How can a small helical protein grip a surface where oily patches lie among amides and charges of both signs? It has to cover the nonpolar groups without leaving the polar ones stranded. Our target, the bifunctional adenosylcobalamin biosynthesis protein of Gammaproteobacteria, poses this problem to a 63-residue minibinder. All structures and binding effects here are computed, not measured in a laboratory.

Target sequence: MIHLILGGARSGKSSYSEKQSLDVATQHEKQLHYIATAISFDTEMESRIELHQQQRDKRWQLHECPTKVPNLLSCFAHQDVILVDCLTLWLNNVLFELGDDARSQDIERRVDELVNAIAGCKGDIFLVSNEVGLGVIPMGNLTRKFVDHAGWMNQKIARVANNVTFVAAGLPLKMK

Starting binder: MLSLLEVIRLIIRALFRNGVPDFLESVYRFARRVARRRGFSLTDQTLFYIFIYYQILLEELEQ

Every mutation is in the binder. Each mutant is compared with the parent sequence, meaning the best design so far, and only an improvement replaces that parent.

## Positions 44 and 46

Does changing aspartate 44 to glutamate and threonine 46 to leucine leave binding intact?

Result: No, it impairs predicted binding. The original residues only graze target Leu142 and Phe96, respectively. The mutant cannot be placed reliably on the target, so contacts cannot explain the loss.

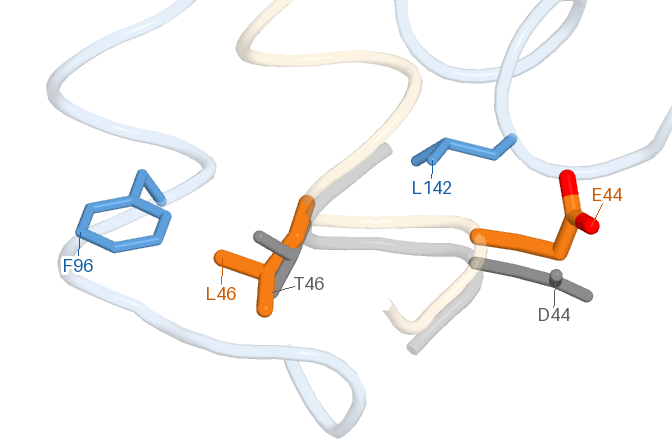
Aspartate 44 to glutamate and threonine 46 to leucine near target Phe96 and Leu142, with old side chains gray, new ones orange and target residues blue. Dashes in these pictures mark polar contacts in a single prediction; the description keeps to bonds found in a majority of the models.

## Positions 53 and 60

Suppose we change tyrosine 53 to glutamine and glutamate 60 to lysine. Is that an upgrade?

Result: Yes, a large predicted upgrade. Binder Glu60 sits near another negative charge, target Asp85, whereas lysine forms a salt bridge with it. Position 53 trades packing against target Ile39, Phe41 and Leu89, and a backbone hydrogen bond, for hydrogen bonds to target Asn92 and Asn93. Turning repulsion into attraction plausibly helps, though neither mutation is tested alone. Both enter the parent sequence.

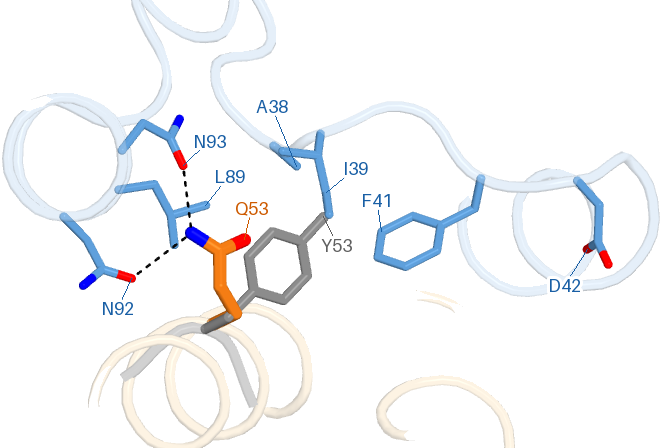
Tyrosine 53 to glutamine, with target Ile39, Phe41, Asn92 and Asn93.

## Positions 16 and 52

How would you characterise binding after phenylalanine 16 to leucine and isoleucine 52 to alanine?

Result: Impaired, in the model. Leucine keeps contact with target Met45 but loses a backbone hydrogen bond to target Arg48. Isoleucine rests against target Asn92 and Phe146, while alanine scarcely reaches the surface, probably leaving a gap.

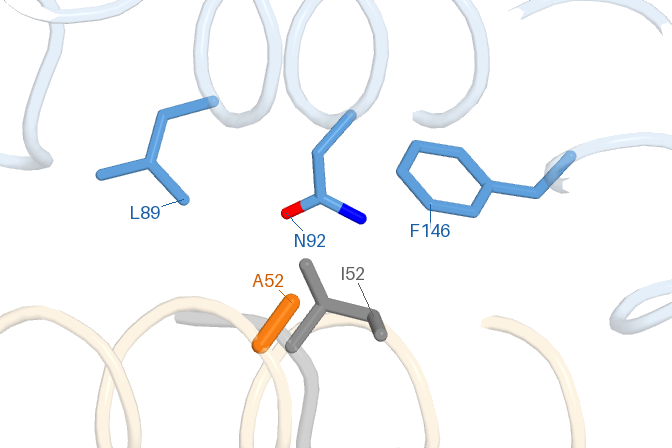
Isoleucine 52 to alanine, with target Leu89, Asn92 and Phe146.

## Positions 51 and 53

What do phenylalanine 51 to tryptophan and glutamine 53 to asparagine do to the strength of the complex?

Result: Nothing notable is predicted. Either ring lies against target Pro138. The shorter asparagine loses the hydrogen bonds to target Asn92 and Asn93, suggesting that these are dispensable or offset by new contacts elsewhere.

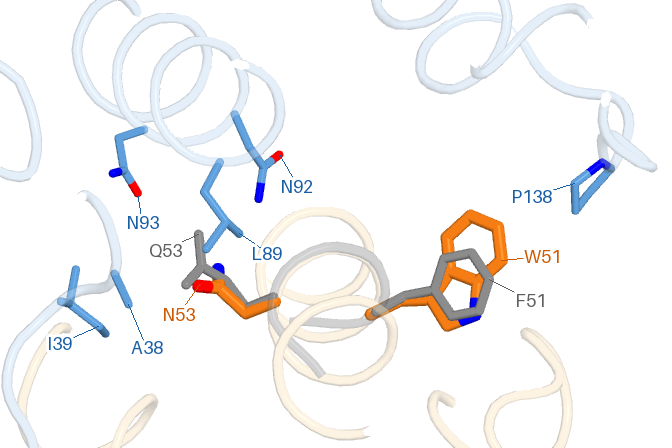
Glutamine 53 to asparagine and phenylalanine 51 to tryptophan, with target Asn92, Asn93 and Pro138.

## Positions 49 and 56

Is binding intact after tyrosine 49 to glycine and isoleucine 56 to methionine?

Result: No, predicted binding suffers greatly. Glycine bonds to target Asn92 through the backbone but gives up tyrosine's packing against target Phe96 and hydrogen bond to target Asn93. Methionine retains contact with target Thr88 and Leu89 and adds Cys86, so the missing ring seems the likelier cause.

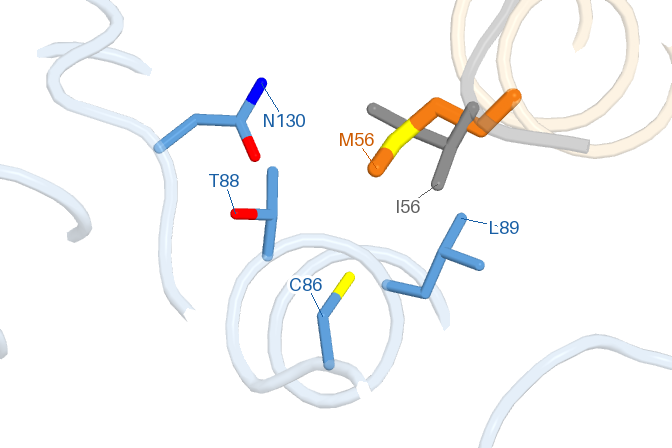
Isoleucine 56 to methionine, with target Cys86, Thr88 and Leu89.

## Positions 9 and 16

Would arginine 9 to phenylalanine, with phenylalanine 16 to threonine, be an upgrade?

Result: No, a predicted downgrade. The new ring covers target Ile39, Ser40 and Phe41 but cannot replace arginine's hydrogen bonds to that serine. Threonine only brushes target Met45 and Arg48, which the larger phenylalanine engages. Either loss could matter.

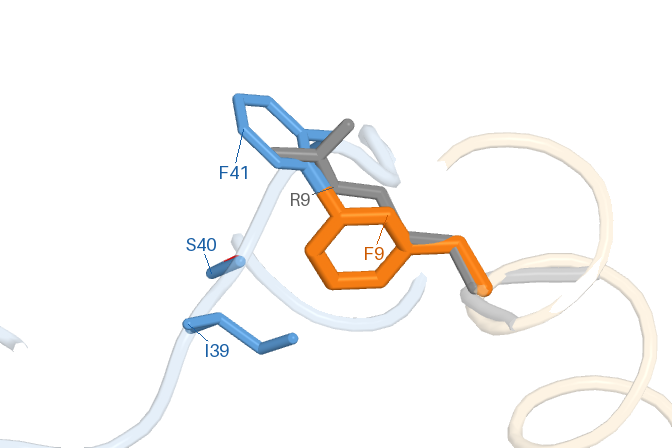
Arginine 9 to phenylalanine, with target Ile39, Ser40 and Phe41.

## Positions 16 and 52 again

How should we describe binding with phenylalanine 16 to leucine and isoleucine 52 to glycine?

Result: Greatly impaired, by prediction. Leucine again touches target Met45, and position 52 again loses target Phe146. Only glycine in place of alanine separates this from the earlier, milder loss. Glycine probably leaves a larger cavity and also loosens the helix.

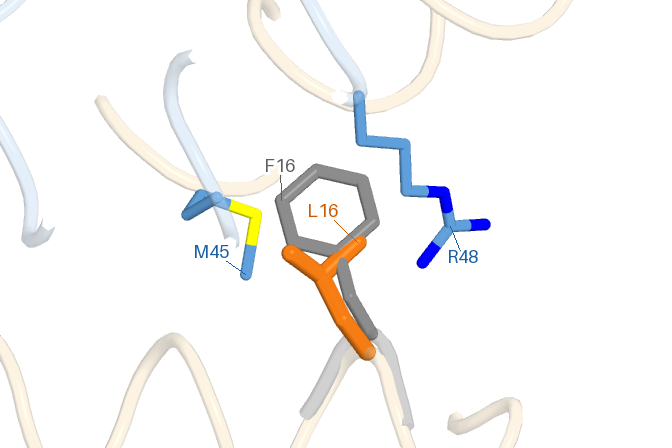
Phenylalanine 16 to leucine, with target Met45 and Arg48.

## Positions 13 and 16

How do arginine 13 to asparagine and phenylalanine 16 to tryptophan affect the complex?

Result: Its computed strength hardly moves. A hydrogen bond replaces arginine's salt bridge to target Asp42, and tryptophan lies against target Met45 and Arg48. Each replacement appears to preserve enough of the original chemistry.

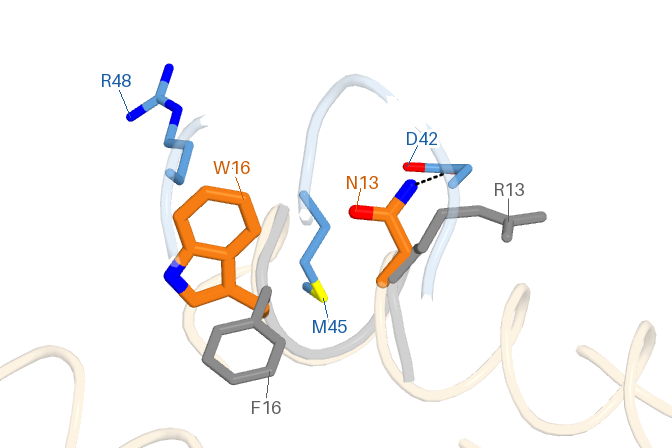
Phenylalanine 16 to tryptophan and arginine 13 to asparagine, with target Asp42, Met45 and Arg48.

## Positions 45 and 52

Do glutamine 45 to asparagine and isoleucine 52 to glycine leave binding intact?

Result: No, modelled binding falls sharply. Glutamine bonds to the backbone of target Leu95 and touches target Phe96, Gly99 and Asp100, while asparagine reaches only the last. Glycine again uncovers target Phe146. Both shortenings may contribute.

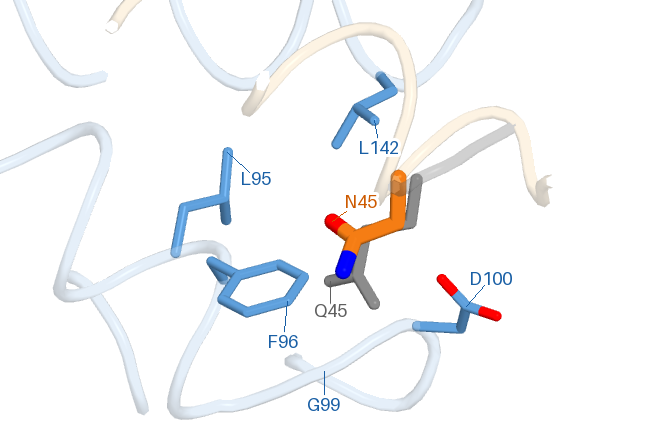
Glutamine 45 to asparagine, with target Leu95, Phe96, Gly99 and Asp100.

## Positions 52 and 57

Suppose we change isoleucine 52 to valine and leucine 57 to histidine. Does binding gain?

Result: No, a large downgrade is predicted. Histidine keeps target Phe41, adds Ala38 and bonds to the backbone of target Ile39. Valine keeps target Asn92 but loses Phe146. Even one missing carbon may matter here, although burying a polar histidine could also be costly.

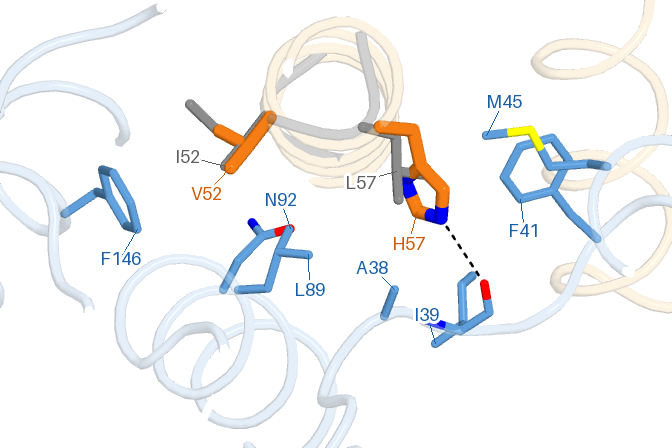
Leucine 57 to histidine and isoleucine 52 to valine, with target Ile39, Phe41, Asn92 and Phe146.

## Positions 49 and 59

What is the binding outcome of tyrosine 49 to methionine and glutamate 59 to leucine?

Result: Severely impaired, in the model. Both replacements still pack, but tyrosine's hydrogen bond to target Asn93 disappears, as do glutamate's salt bridge to target Lys13 and bond to the backbone of target Arg10. The binder also shifts, suggesting that these polar links help position it.

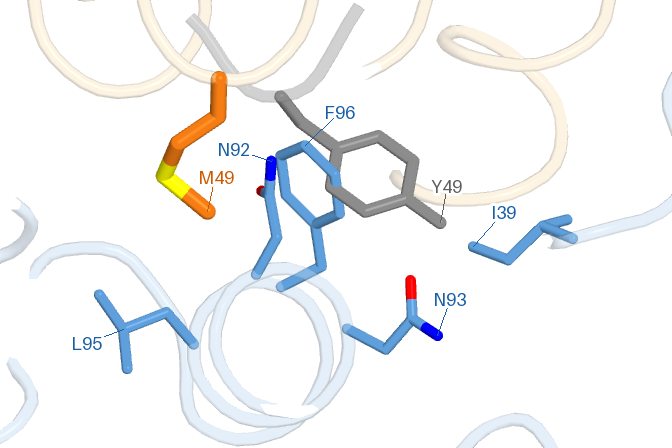
Tyrosine 49 to methionine, with target Asn92, Asn93, Leu95 and Phe96.

## Positions 5 and 60

What do leucine 5 to phenylalanine and lysine 60 to phenylalanine do to the complex?

Result: They are predicted to weaken it greatly. Position 5 moves its contact from target Ile39 to Phe96. The ring at 60 meets target Ile49 and His52 but forfeits the salt bridge to target Asp85, probably a poor exchange.

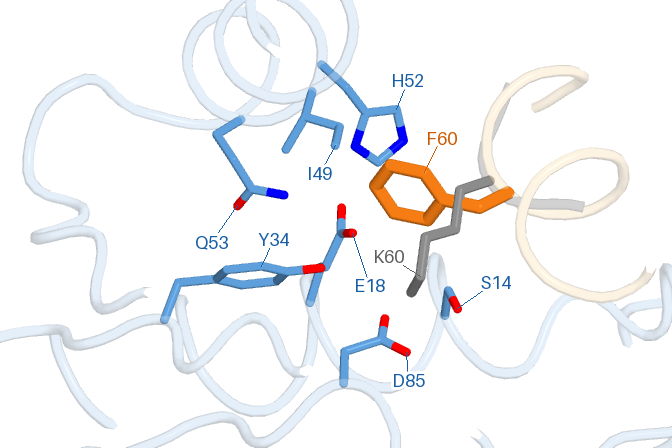
Lysine 60 to phenylalanine, with target Ile49, His52 and Asp85.

## Positions 45 and 58

Does binding hold up after glutamine 45 to lysine and leucine 58 to aspartate?

Result: Yes, predicted binding is essentially untouched. Lysine loses the bond to target Leu95 but still spans target Phe96, Gly99 and Asp100. Aspartate forms a salt bridge with target Arg10, which leucine only skims. Gain and loss may cancel, or both may be small.

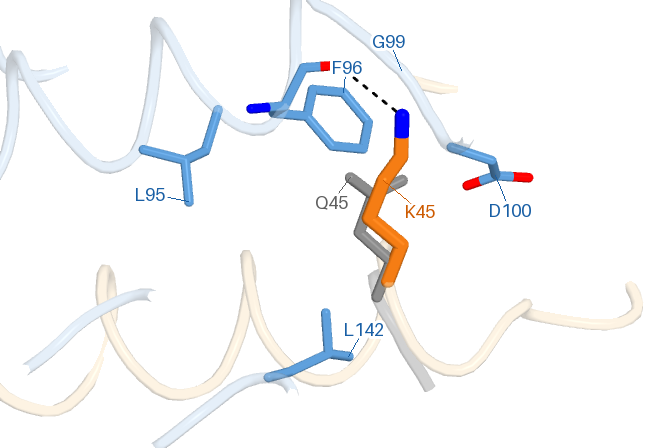
Glutamine 45 to lysine, with target Leu95, Phe96, Gly99 and Asp100.

## Positions 23 and 58

Would phenylalanine 23 to aspartate and leucine 58 to methionine be an upgrade?

Result: Yes, a predicted upgrade, which the contacts do not explain. Position 23, in a loop, makes no lasting target contact in either form, and position 58 still only grazes target Arg10. Both mutations join the parent sequence.

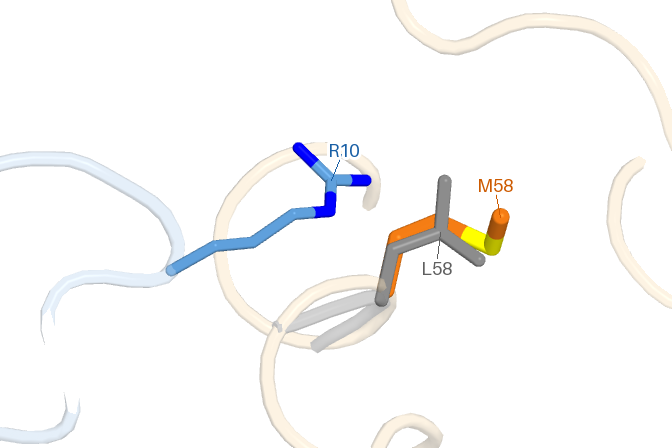
Leucine 58 to methionine, with target Arg10.

## Positions 24 and 61

How would you characterise binding after leucine 24 to glutamine and leucine 61 to methionine?

Result: About unchanged, as computed. Glutamine largely lets go of target Pro138, suggesting that this contact matters little. Methionine, similarly nonpolar to leucine, takes over its place against target Arg48.

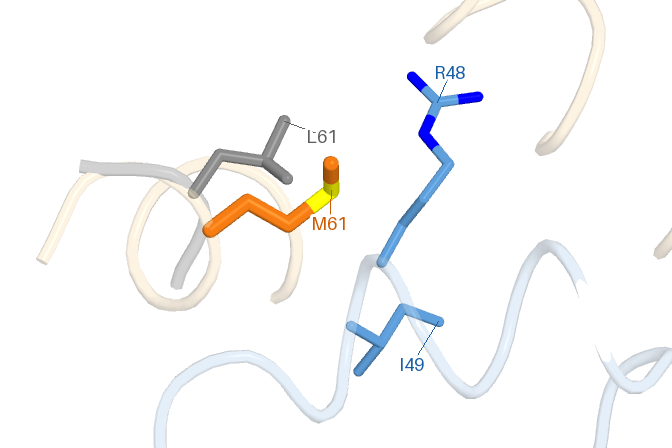
Leucine 61 to methionine, with target Arg48 and Ile49.

## Positions 12 and 56

What happens to the complex with isoleucine 12 to leucine and isoleucine 56 to histidine?

Result: It weakens in the model. Leucine keeps target Phe41 and adds Ile39. Histidine keeps target Leu89 but exchanges target Thr88 for Asp85 and Cys86, while binder Ile52 loses target Phe146. A polar ring may disturb the neighbouring packing.

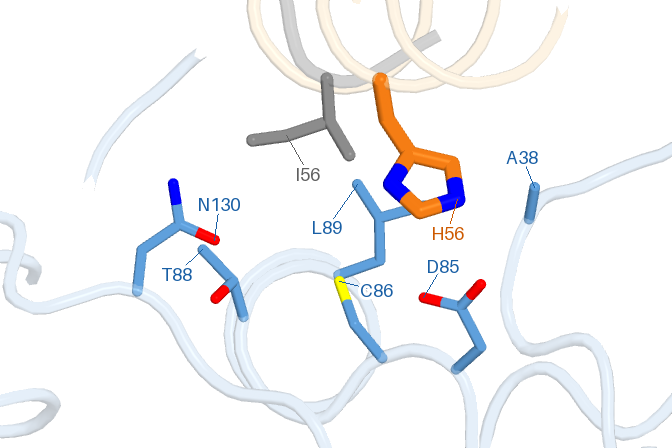
Isoleucine 56 to histidine, with target Asp85, Cys86, Thr88 and Leu89.

## Positions 8 and 49

Do isoleucine 8 to threonine and tyrosine 49 to phenylalanine leave binding intact?

Result: No, predicted binding is far poorer. Threonine nearly loses isoleucine's contact with target Phe96. Phenylalanine still touches that ring but lacks the hydroxyl to bond with target Asn93. We cannot separate the two effects.

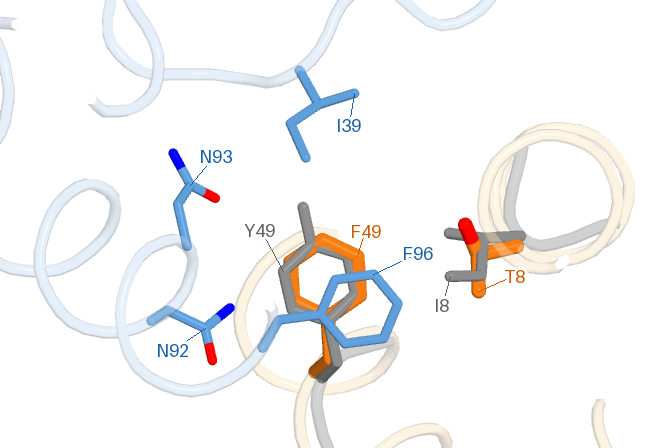
Tyrosine 49 to phenylalanine and isoleucine 8 to threonine, with target Ile39, Asn92, Asn93 and Phe96.

## What does this target want?

The best design carries phenylalanine 23 to aspartate, tyrosine 53 to glutamine, leucine 58 to methionine and glutamate 60 to lysine. It is predicted to bind far better than the start, with a confidently modelled interface.

Final binder: MLSLLEVIRLIIRALFRNGVPDDLESVYRFARRVARRRGFSLTDQTLFYIFIQYQILMEKLEQ

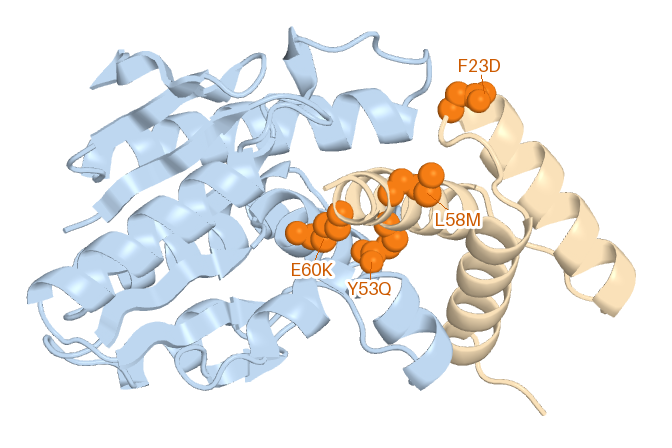
The final complex, with the target pale blue, the binder pale orange and side chains that differ from the start as orange spheres.

Because mutations come in pairs, most lessons about single positions are inferences. The predictions favor an interface carried by the binder's third helix: isoleucine at 52 to reach target Phe146, a nonpolar side chain at 56 against target Thr88 and Leu89, and tyrosine at 49, offering a ring to target Phe96 and a hydroxyl to target Asn93. They also favor matched charges, with binder Lys60 facing target Asp85 and binder Glu59 facing target Lys13.

Around this core, they favor keeping binder Ile8 and Arg9, an aromatic ring at 16 and a long polar side chain at 45, along with the unexplained pairing of binder Asp23 and Met58. Binder positions 13, 24, 51, 53 and 61 appear more tolerant. They disfavor shrinking 52, replacing the tyrosine at 49, and trading the salt bridges at 59 and 60 for nonpolar contact.